Client: A methionine in one of the target's strands lies against several side chains of my nanobody's CDR3. The target is a DUF3617 domain-containing protein from Hyphomonas.

Target sequence: MRRLVIGALCIVLTGHASGQEAITVNKGSWETTLSMVPELTMFGVRQDIDPEFEFTTECWASEEDTRLDVDTIGIDNCDVLDSRGSDNHLSFDLSCTMDDIELVGDALIVVAPDRNSLQGSMIIEGEAESVSIRMIGLFSGHKTGACTG

Starting nanobody: QVQLVESGGGLVQPGGSLRLSCAASGFTSGFKIMAWFRQAPGKEREGVSWLNVNSGSTTYVDSVKDRFTISRHNANNTVYLQMNMLKPEDTAIYYCAALNFNPRASDMSLKIYWGQGTQVTVSS

Backbone model:
């Protein structure tokens, strides 16, 4: 199986999903942006942490590259669970492990009608050792042209 | 291994001053938050002050506001707590803490490190 990278995410394909709902996008060169916005509290006191941004350019040249389902998407250190969707949107649950804390939440990806752009969001949150965190992820992607290479 | 080592505690009279230092070592990346906590005999550990390493923003609990100042050395991961106008109720073991937090989706991690503590005693 081929690894897919959506935004700055490395997707490990481990399943034999069949009949799962998926969204599809057009083949081509794609630019994606992912921002991660943390909301952190330590012992009841809010801490301001700057967002992180990841930018990726990818060539999605095969049918496999353009089909996005729970087996082909995800975030490092996260399990993608239960999915719901149609040909133009996919939502799913996330369970993530960061060193000292477990985060749980959900995500949504929506593809534009022309299938040349997509938008997504996720919210995960958890608490340990009087630290609570809520992570808001926002990502987008759009086709920029044909693959060059 | 990551280590936090506090120093600068001691015995001081009411109204006096002390400066605590926390030296951080063993890191492969910087911290997002460095902080001071304290624990008085028979009480729960409580926050004192927080420093956002990237922005330089500082936060204080009300009981120490305008008396304590958190700061850091620009060249390393050493954080200070300047404690002025000390009161007997400031008597506690003071702990340094550091939050190493990477919110990047491709390498998310969150780890809290604690020092061993340094005693501060404010007494006549």
């Amino acid at each position: 199986m081929r690894r897919l990278v959506i935004g700055a995410l490395c997707i490990v394909l481990t399943g034999h999903a069949s009949g799962q709902e998926a969204i599809t996008v057009n083949k081509g060169s794609w630019e994606t942006t992912l921002s991660m916005v943390p909301e952190l509290t330590m012992f009841g006191v809010r801490q301001d942490i700057d967002p992180e941004f990841e930018f990726t350019t990818e060539c999605w040249a095969s049918e496999e590259d353009t089909r996005l389902d729970v087996d082909t998407i995800g975030i490092d250190n996260c399990d993608v669970l239960d999915s719901r969707g149609s040909d133009n949107h996919l939502s799913f649950d996330l369970s993530c492990t960061m060193d000292d804390i477990e985060l749980v939440g959900d995500a949504l990806i929506v593809v534009a009608p022309d299938r040349n752009s997509l938008q997504g969001s996720m919210i995960i949150e958890g608490e340990a050792e009087s630290v609570s965190i809520r992570m808001i992820g926002l990502f987008s992607g759009h086709k920029t042209g044909a693959c060059t290479g | 291994q990551v280590q936090l080592v506090e120093s600068g505690g001691g015995l001081v009279q009411p109204g006096g001053s002390l400066r605590l230092s926390c030296a951080a070592s063993g890191f492969t990346s910087g911290f997002k938050i460095m902080a001071w906590f304290r624990q008085a005999p028979g009480k729960e550990r409580e926050g004192v002050s927080w420093l956002n390493v990237n922005s330089g923003s500082t936060t204080y609990v009300d009981s120490v506001k305008d008396r304590f100042t958190i700061s850091r050395h620009n060249a390393n991961n050493t954080v200070y707590l300047q404690m002025n106008m000390l009161k007997p109720e400031d008597t506690a073991i003071y702990y340094c803490a550091a939050l190493n937090f990477n919110p990047r989706a491709s390498d998310m991690s969150l780890k809290i490190y604690w020092g061993q503590g340094t005693q501060v005693t404010v007494s006549s």

Consultant: That is the target's Met98, numbering each chain sequentially, without an antibody scheme. Every structure and binding outcome here is predicted, and none is measured.

Client: The nanobody's Phe101, in CDR3, rests against target Pro38, Ile49, Met98, Ile133 and Met135. Would F101L be an upgrade?

Consultant: No, a predicted downgrade. Leucine keeps Pro38, Ile49 and Ile133 but loses both methionines, so it is probably too short for this hydrophobic pocket.

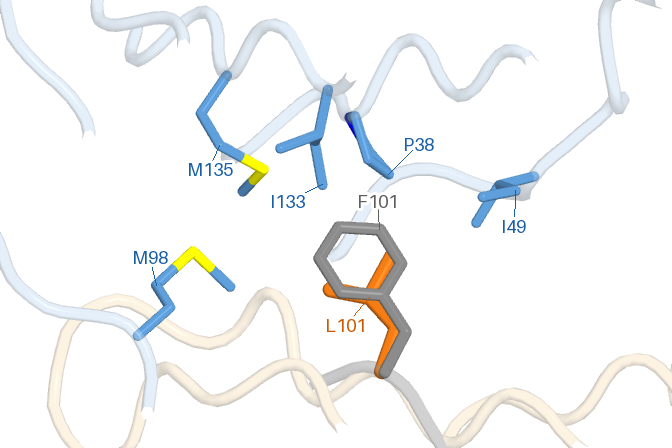
F101L beside target Pro38, Ile49, Met98, Ile133 and Met135, with the old side chain gray, the new orange and the target blue. These views use one predicted model apiece and draw its polar contacts as dashes; a bond that most other predictions lack is treated as absent in the text.

Client: In CDR2, Thr59 touches target Val45. In CDR3, Arg104 salt-bridges to target Glu52, while Ala105 meets Leu34 and Met36 and hydrogen-bonds through its backbone to Glu54. Would T59A/R104K/A105L bind less well?

Consultant: Yes, less well in the model. Leu105 adds target Ile75 and Met122, but Ala59 only grazes Val45, and the salt bridge and backbone bonds to Glu54 disappear. Those losses may outweigh the extra packing, though no single mutation can be blamed.

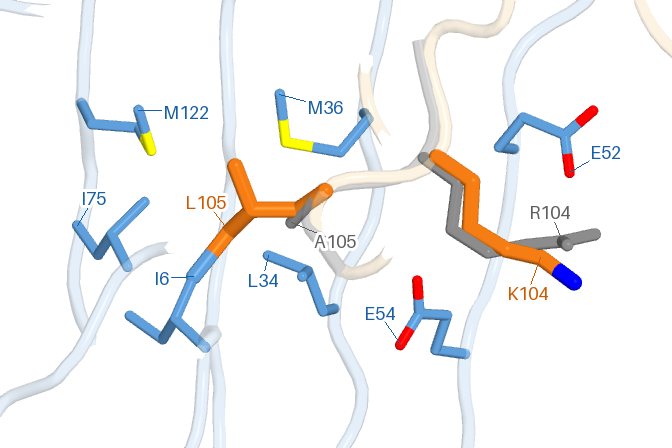
A105L and R104K near target Leu34, Met36, Glu52, Glu54, Ile75 and Met122.

Client: Besides its salt bridge, our Arg104 leans on target Glu54. What is the net effect of R104P?

Consultant: A large predicted loss, with no reliable bound arrangement. Proline removes the positive charge facing the glutamates and constrains the backbone; either could matter.

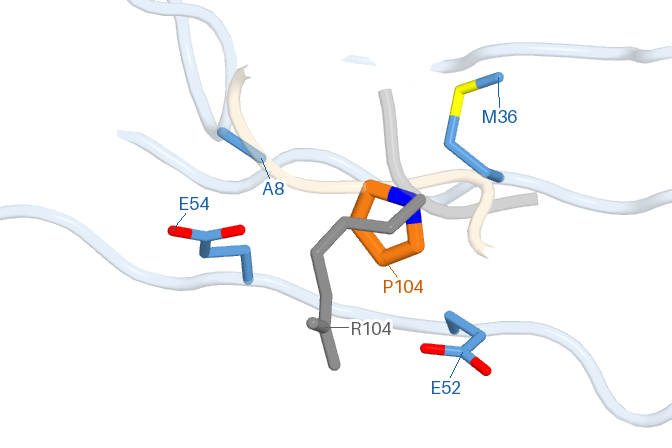
R104P near target Met36, Glu52 and Glu54.

Client: Our Ile112, in CDR3, sits against target Val131. Would I112N beat the starting design?

Consultant: Probably not; it is expected to fall short. Asparagine hydrogen-bonds to target Ser130, apparently a poor exchange for hydrophobic contact with Val131.

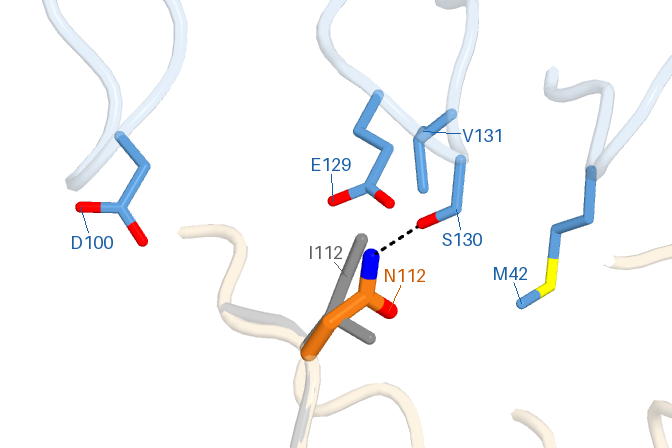
I112N near target Glu129, Ser130 and Val131.

Client: Back to our Phe101, in the pocket by target Met98. With F101M alone, would binding stay the same?

Consultant: No, it is predicted to increase, making this the best design so far. Methionine loses target Met135 but, unlike leucine, retains Met98. Its long, flexible chain may fit the pocket more comfortably.

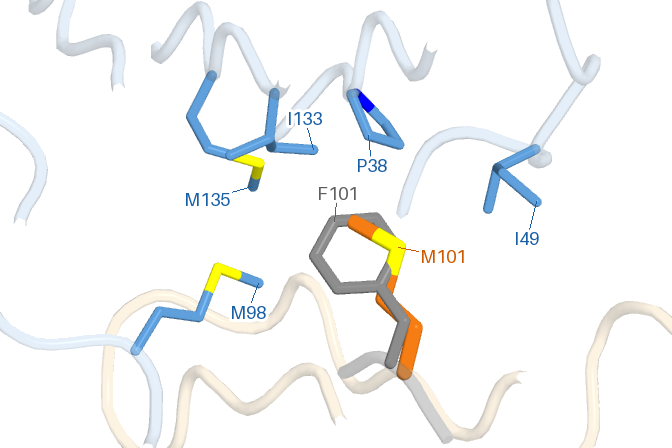
F101M among target Pro38, Ile49, Met98, Ile133 and Met135.

Client: With Met101 carried forward, our Ala105 touches target Met36, and our Asp107 just brushes Asn77. Suppose someone swaps in A105P/D107M. Is that an upgrade?

Consultant: No, the prediction is a downgrade. Pro105 contacts target Leu34, Met36 and Glu54, while Met107 finds no lasting partner. A stiffened loop or an exposed hydrophobic side chain could be responsible.

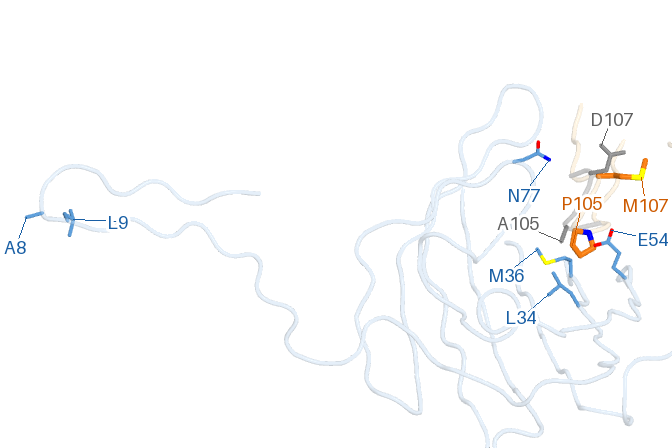
A105P and D107M near target Leu34, Met36, Glu54 and Asn77.

Client: Our Arg104 now salt-bridges to target Glu52 and Glu54. Our Asp107 skims Asn77, and our Ser109 skims Met98 and Asp99. Would R104K/D107A/S109V bind less well than the best design so far?

Consultant: Yes, weaker binding is predicted. Lys104 touches both glutamates without salt bridges, Ala107 grazes target Asp76, and Val109 has no stable contact. Arginine's broad charged group may suit the acidic pair better, but these mutations aren't separated.

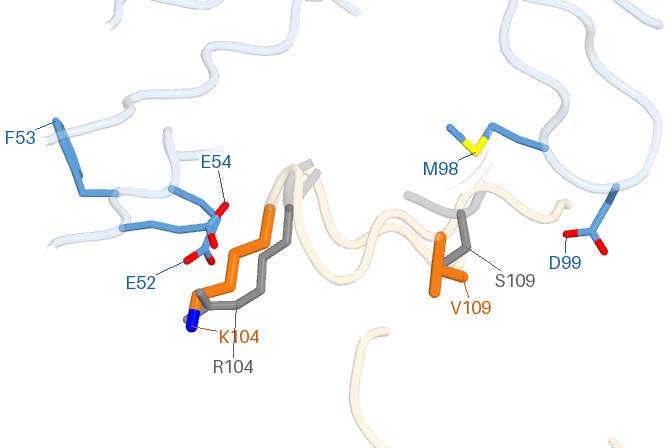
R104K and S109V near target Glu52, Glu54, Met98 and Asp99.

Client: What is the net effect of A105F/S109P, replacing our alanine against target Met36 and our serine near Met98 and Asp99?

Consultant: A large computed loss, and no convincing complex. The ring may crowd that spot, or proline may distort CDR3.

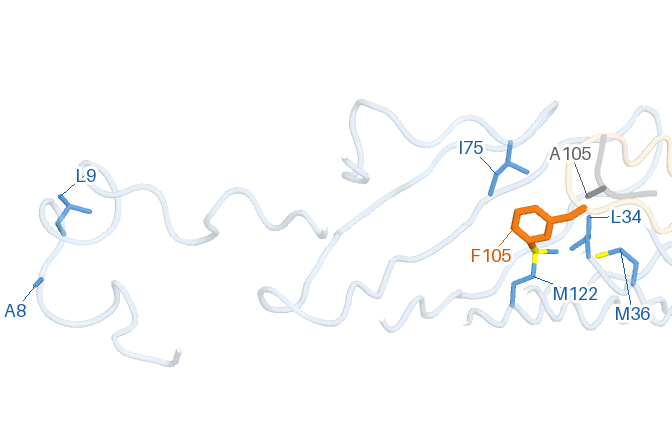
A105F near target Leu34, Met36, Ile75 and Met122.

Client: Our Met108 contacts target Met98 and Ile124. Our Leu110 lies against Met98, Ile101, Val131 and Ile133, its backbone bonded to Asp99. Would M108W/L110F beat the best design so far?

Consultant: Probably not; it falls short in the model. Trp108 reaches further, adding target Met36, Cys78, Met122 and Met135, while Phe110 loses Met98. Our framework Trp114 also leaves target Phe43, so the added bulk may shift the whole nanobody.

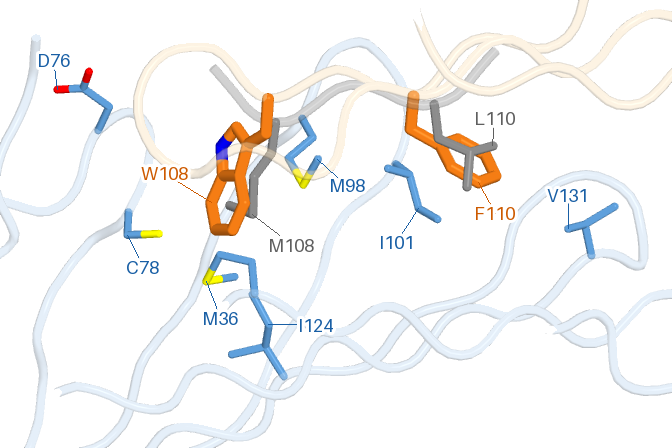
M108W and L110F near target Met36, Cys78, Met98, Ile101, Ile124 and Val131.

Client: If L110Y is the only change, replacing our leucine on that patch around target Ile101, does binding stay the same?

Consultant: Yes, about the same by prediction, so it isn't kept. Tyrosine preserves leucine's contacts, including the backbone bond, suggesting there is room for a ring.

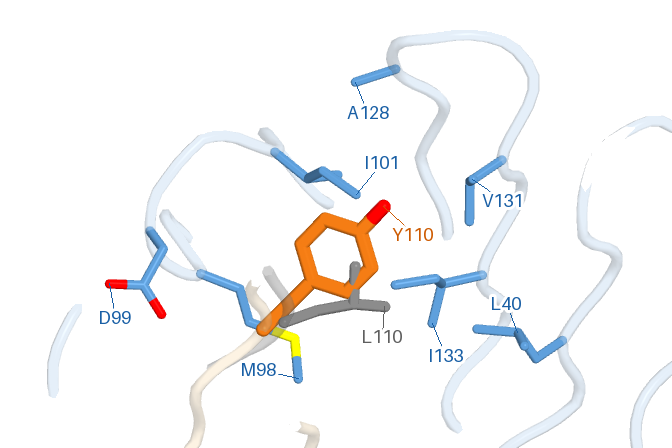
L110Y beside target Met98, Asp99, Ile101, Val131 and Ile133.

Client: Our Lys32, in CDR1, touches target Ile49, and Leu110 still covers the Ile101 patch. Would K32R/L110Q be an upgrade?

Consultant: No, a steep predicted downgrade, without a trustworthy binding position. Polar glutamine on a hydrophobic patch is a plausible cause, though Arg32 could contribute.

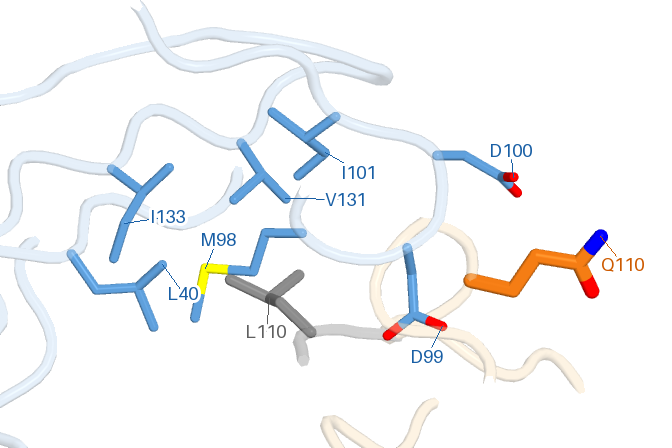
L110Q laid onto the earlier design's pose, near target Met98, Ile101, Val131 and Ile133.

Client: Our Ser109 hardly reaches target Met98 and Asp99, next to Leu110 on its patch. Would S109R/L110Y bind less well?

Consultant: No, it is predicted to bind better and becomes the best design so far. Tyr110 keeps leucine's contacts and was neutral alone, which points to Arg109, at least alongside tyrosine. The arginine hardly touches the target, so contacts don't explain the gain; attraction to the acidic loop around Asp99 might.

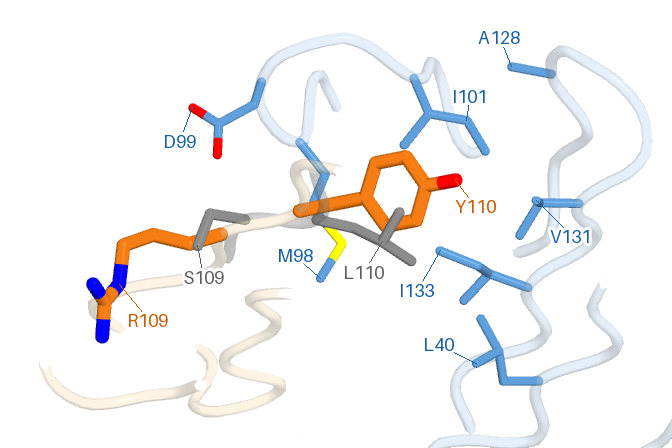
S109R and L110Y near target Met98, Asp99, Ile101, Val131 and Ile133.

Client: Our Asn52, in CDR2, hydrogen-bonds to the backbone of target Asp48. What is the net effect of adding N52D?

Consultant: A heavy predicted loss, with no dependable docking. Aspartate lacks asparagine's hydrogen-bond donor and brings negative charge to an acidic loop, both likely costs.

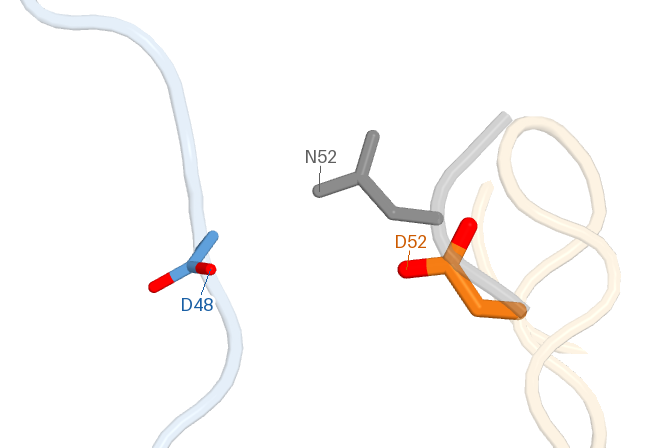
N52D beside target Asp48.

Client: Our Met101 now contacts target Pro38, Leu40, Ile49, Met98 and Ile133. Our Pro103 touches Pro38, Glu52 and Met135, and our Lys111 salt-bridges to Asp100. Would M101F/P103A/K111R beat the best design so far?

Consultant: Most likely, yes, the model says, so all three mutations are kept. Each new residue retains its predecessor's partners, and our Tyr110 gains a backbone-to-backbone hydrogen bond with target Asp100. Removing proline may let CDR3 settle, but the credit can't be divided. Methionine's earlier advantage may depend on its neighbors.

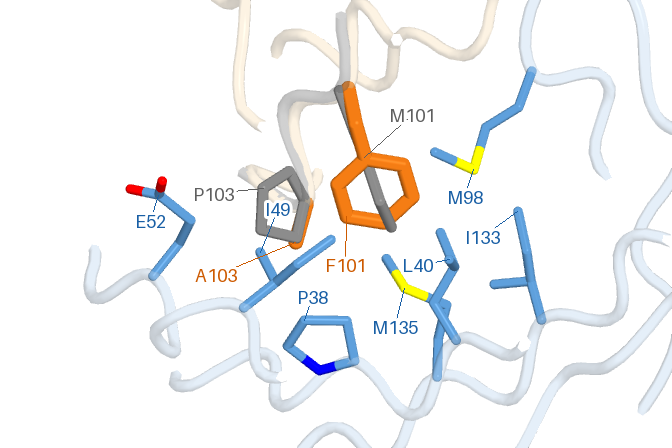
M101F and P103A near target Pro38, Leu40, Ile49, Glu52, Met98, Ile133 and Met135.

Client: Our Thr59 now only grazes target Val45. With T59V as the sole difference, would binding stay the same?

Consultant: No, it is predicted to drop sharply. Valine does nestle against Val45, but our Leu99 and Phe101 lose target Leu40. These contacts don't readily explain so large a fall.

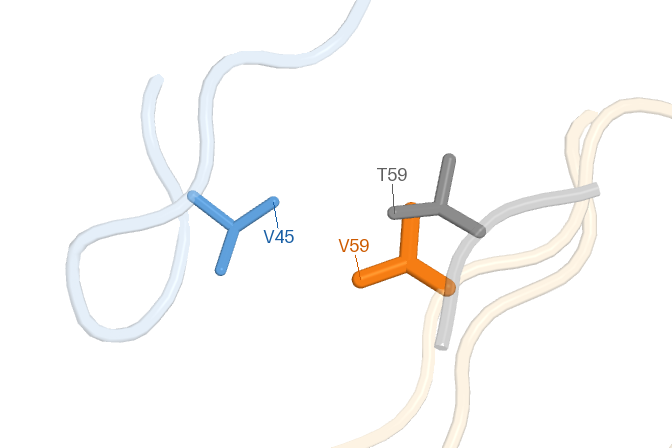
T59V beside target Val45.

Client: Which design comes out best overall?

Consultant: The one carrying P103A/S109R/L110Y/K111R, with Phe101 restored. It is predicted to bind far better than the start, with a confidently modelled interface.

Final nanobody: QVQLVESGGGLVQPGGSLRLSCAASGFTSGFKIMAWFRQAPGKEREGVSWLNVNSGSTTYVDSVKDRFTISRHNANNTVYLQMNMLKPEDTAIYYCAALNFNARASDMRYRIYWGQGTQVTVSS

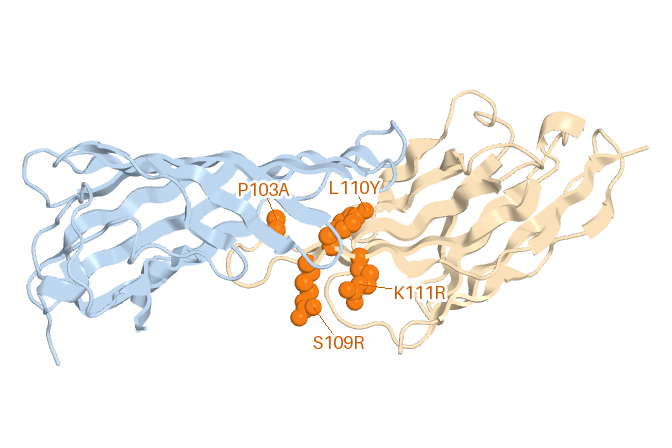
The final complex, target pale blue and nanobody pale orange, with side chains that differ from the start as orange spheres.

Client: What does this target want from a binder?

Consultant: The predictions favor hydrophobic CDR3 side chains around target Met98: phenylalanine or methionine at nanobody position 101, methionine at 108, and leucine or tyrosine at 110, with isoleucine preferred to asparagine at 112. The nanobody's Ile33, Phe37, Trp50 and Trp114, never varied, cover the target's stretch from Met42 to Gln47.

At the acidic edges, they favor Arg104 facing target Glu52 and Glu54, Arg109 near Asp99, and a positive residue at 111 for Asp100. The best design also keeps a small Ala105, with Ser106 beside it, both bonding to target Glu54, along with Asn52 for the Asp48 backbone and Thr59.

They disfavor leucine at 101, aspartate at 52, valine at 59 and proline at 104. Bulk at 105 or 108, proline at 105 or 109, and glutamine at 110 are also suspect, though seen only in combinations. Extra contacts alone do not ensure better predicted binding.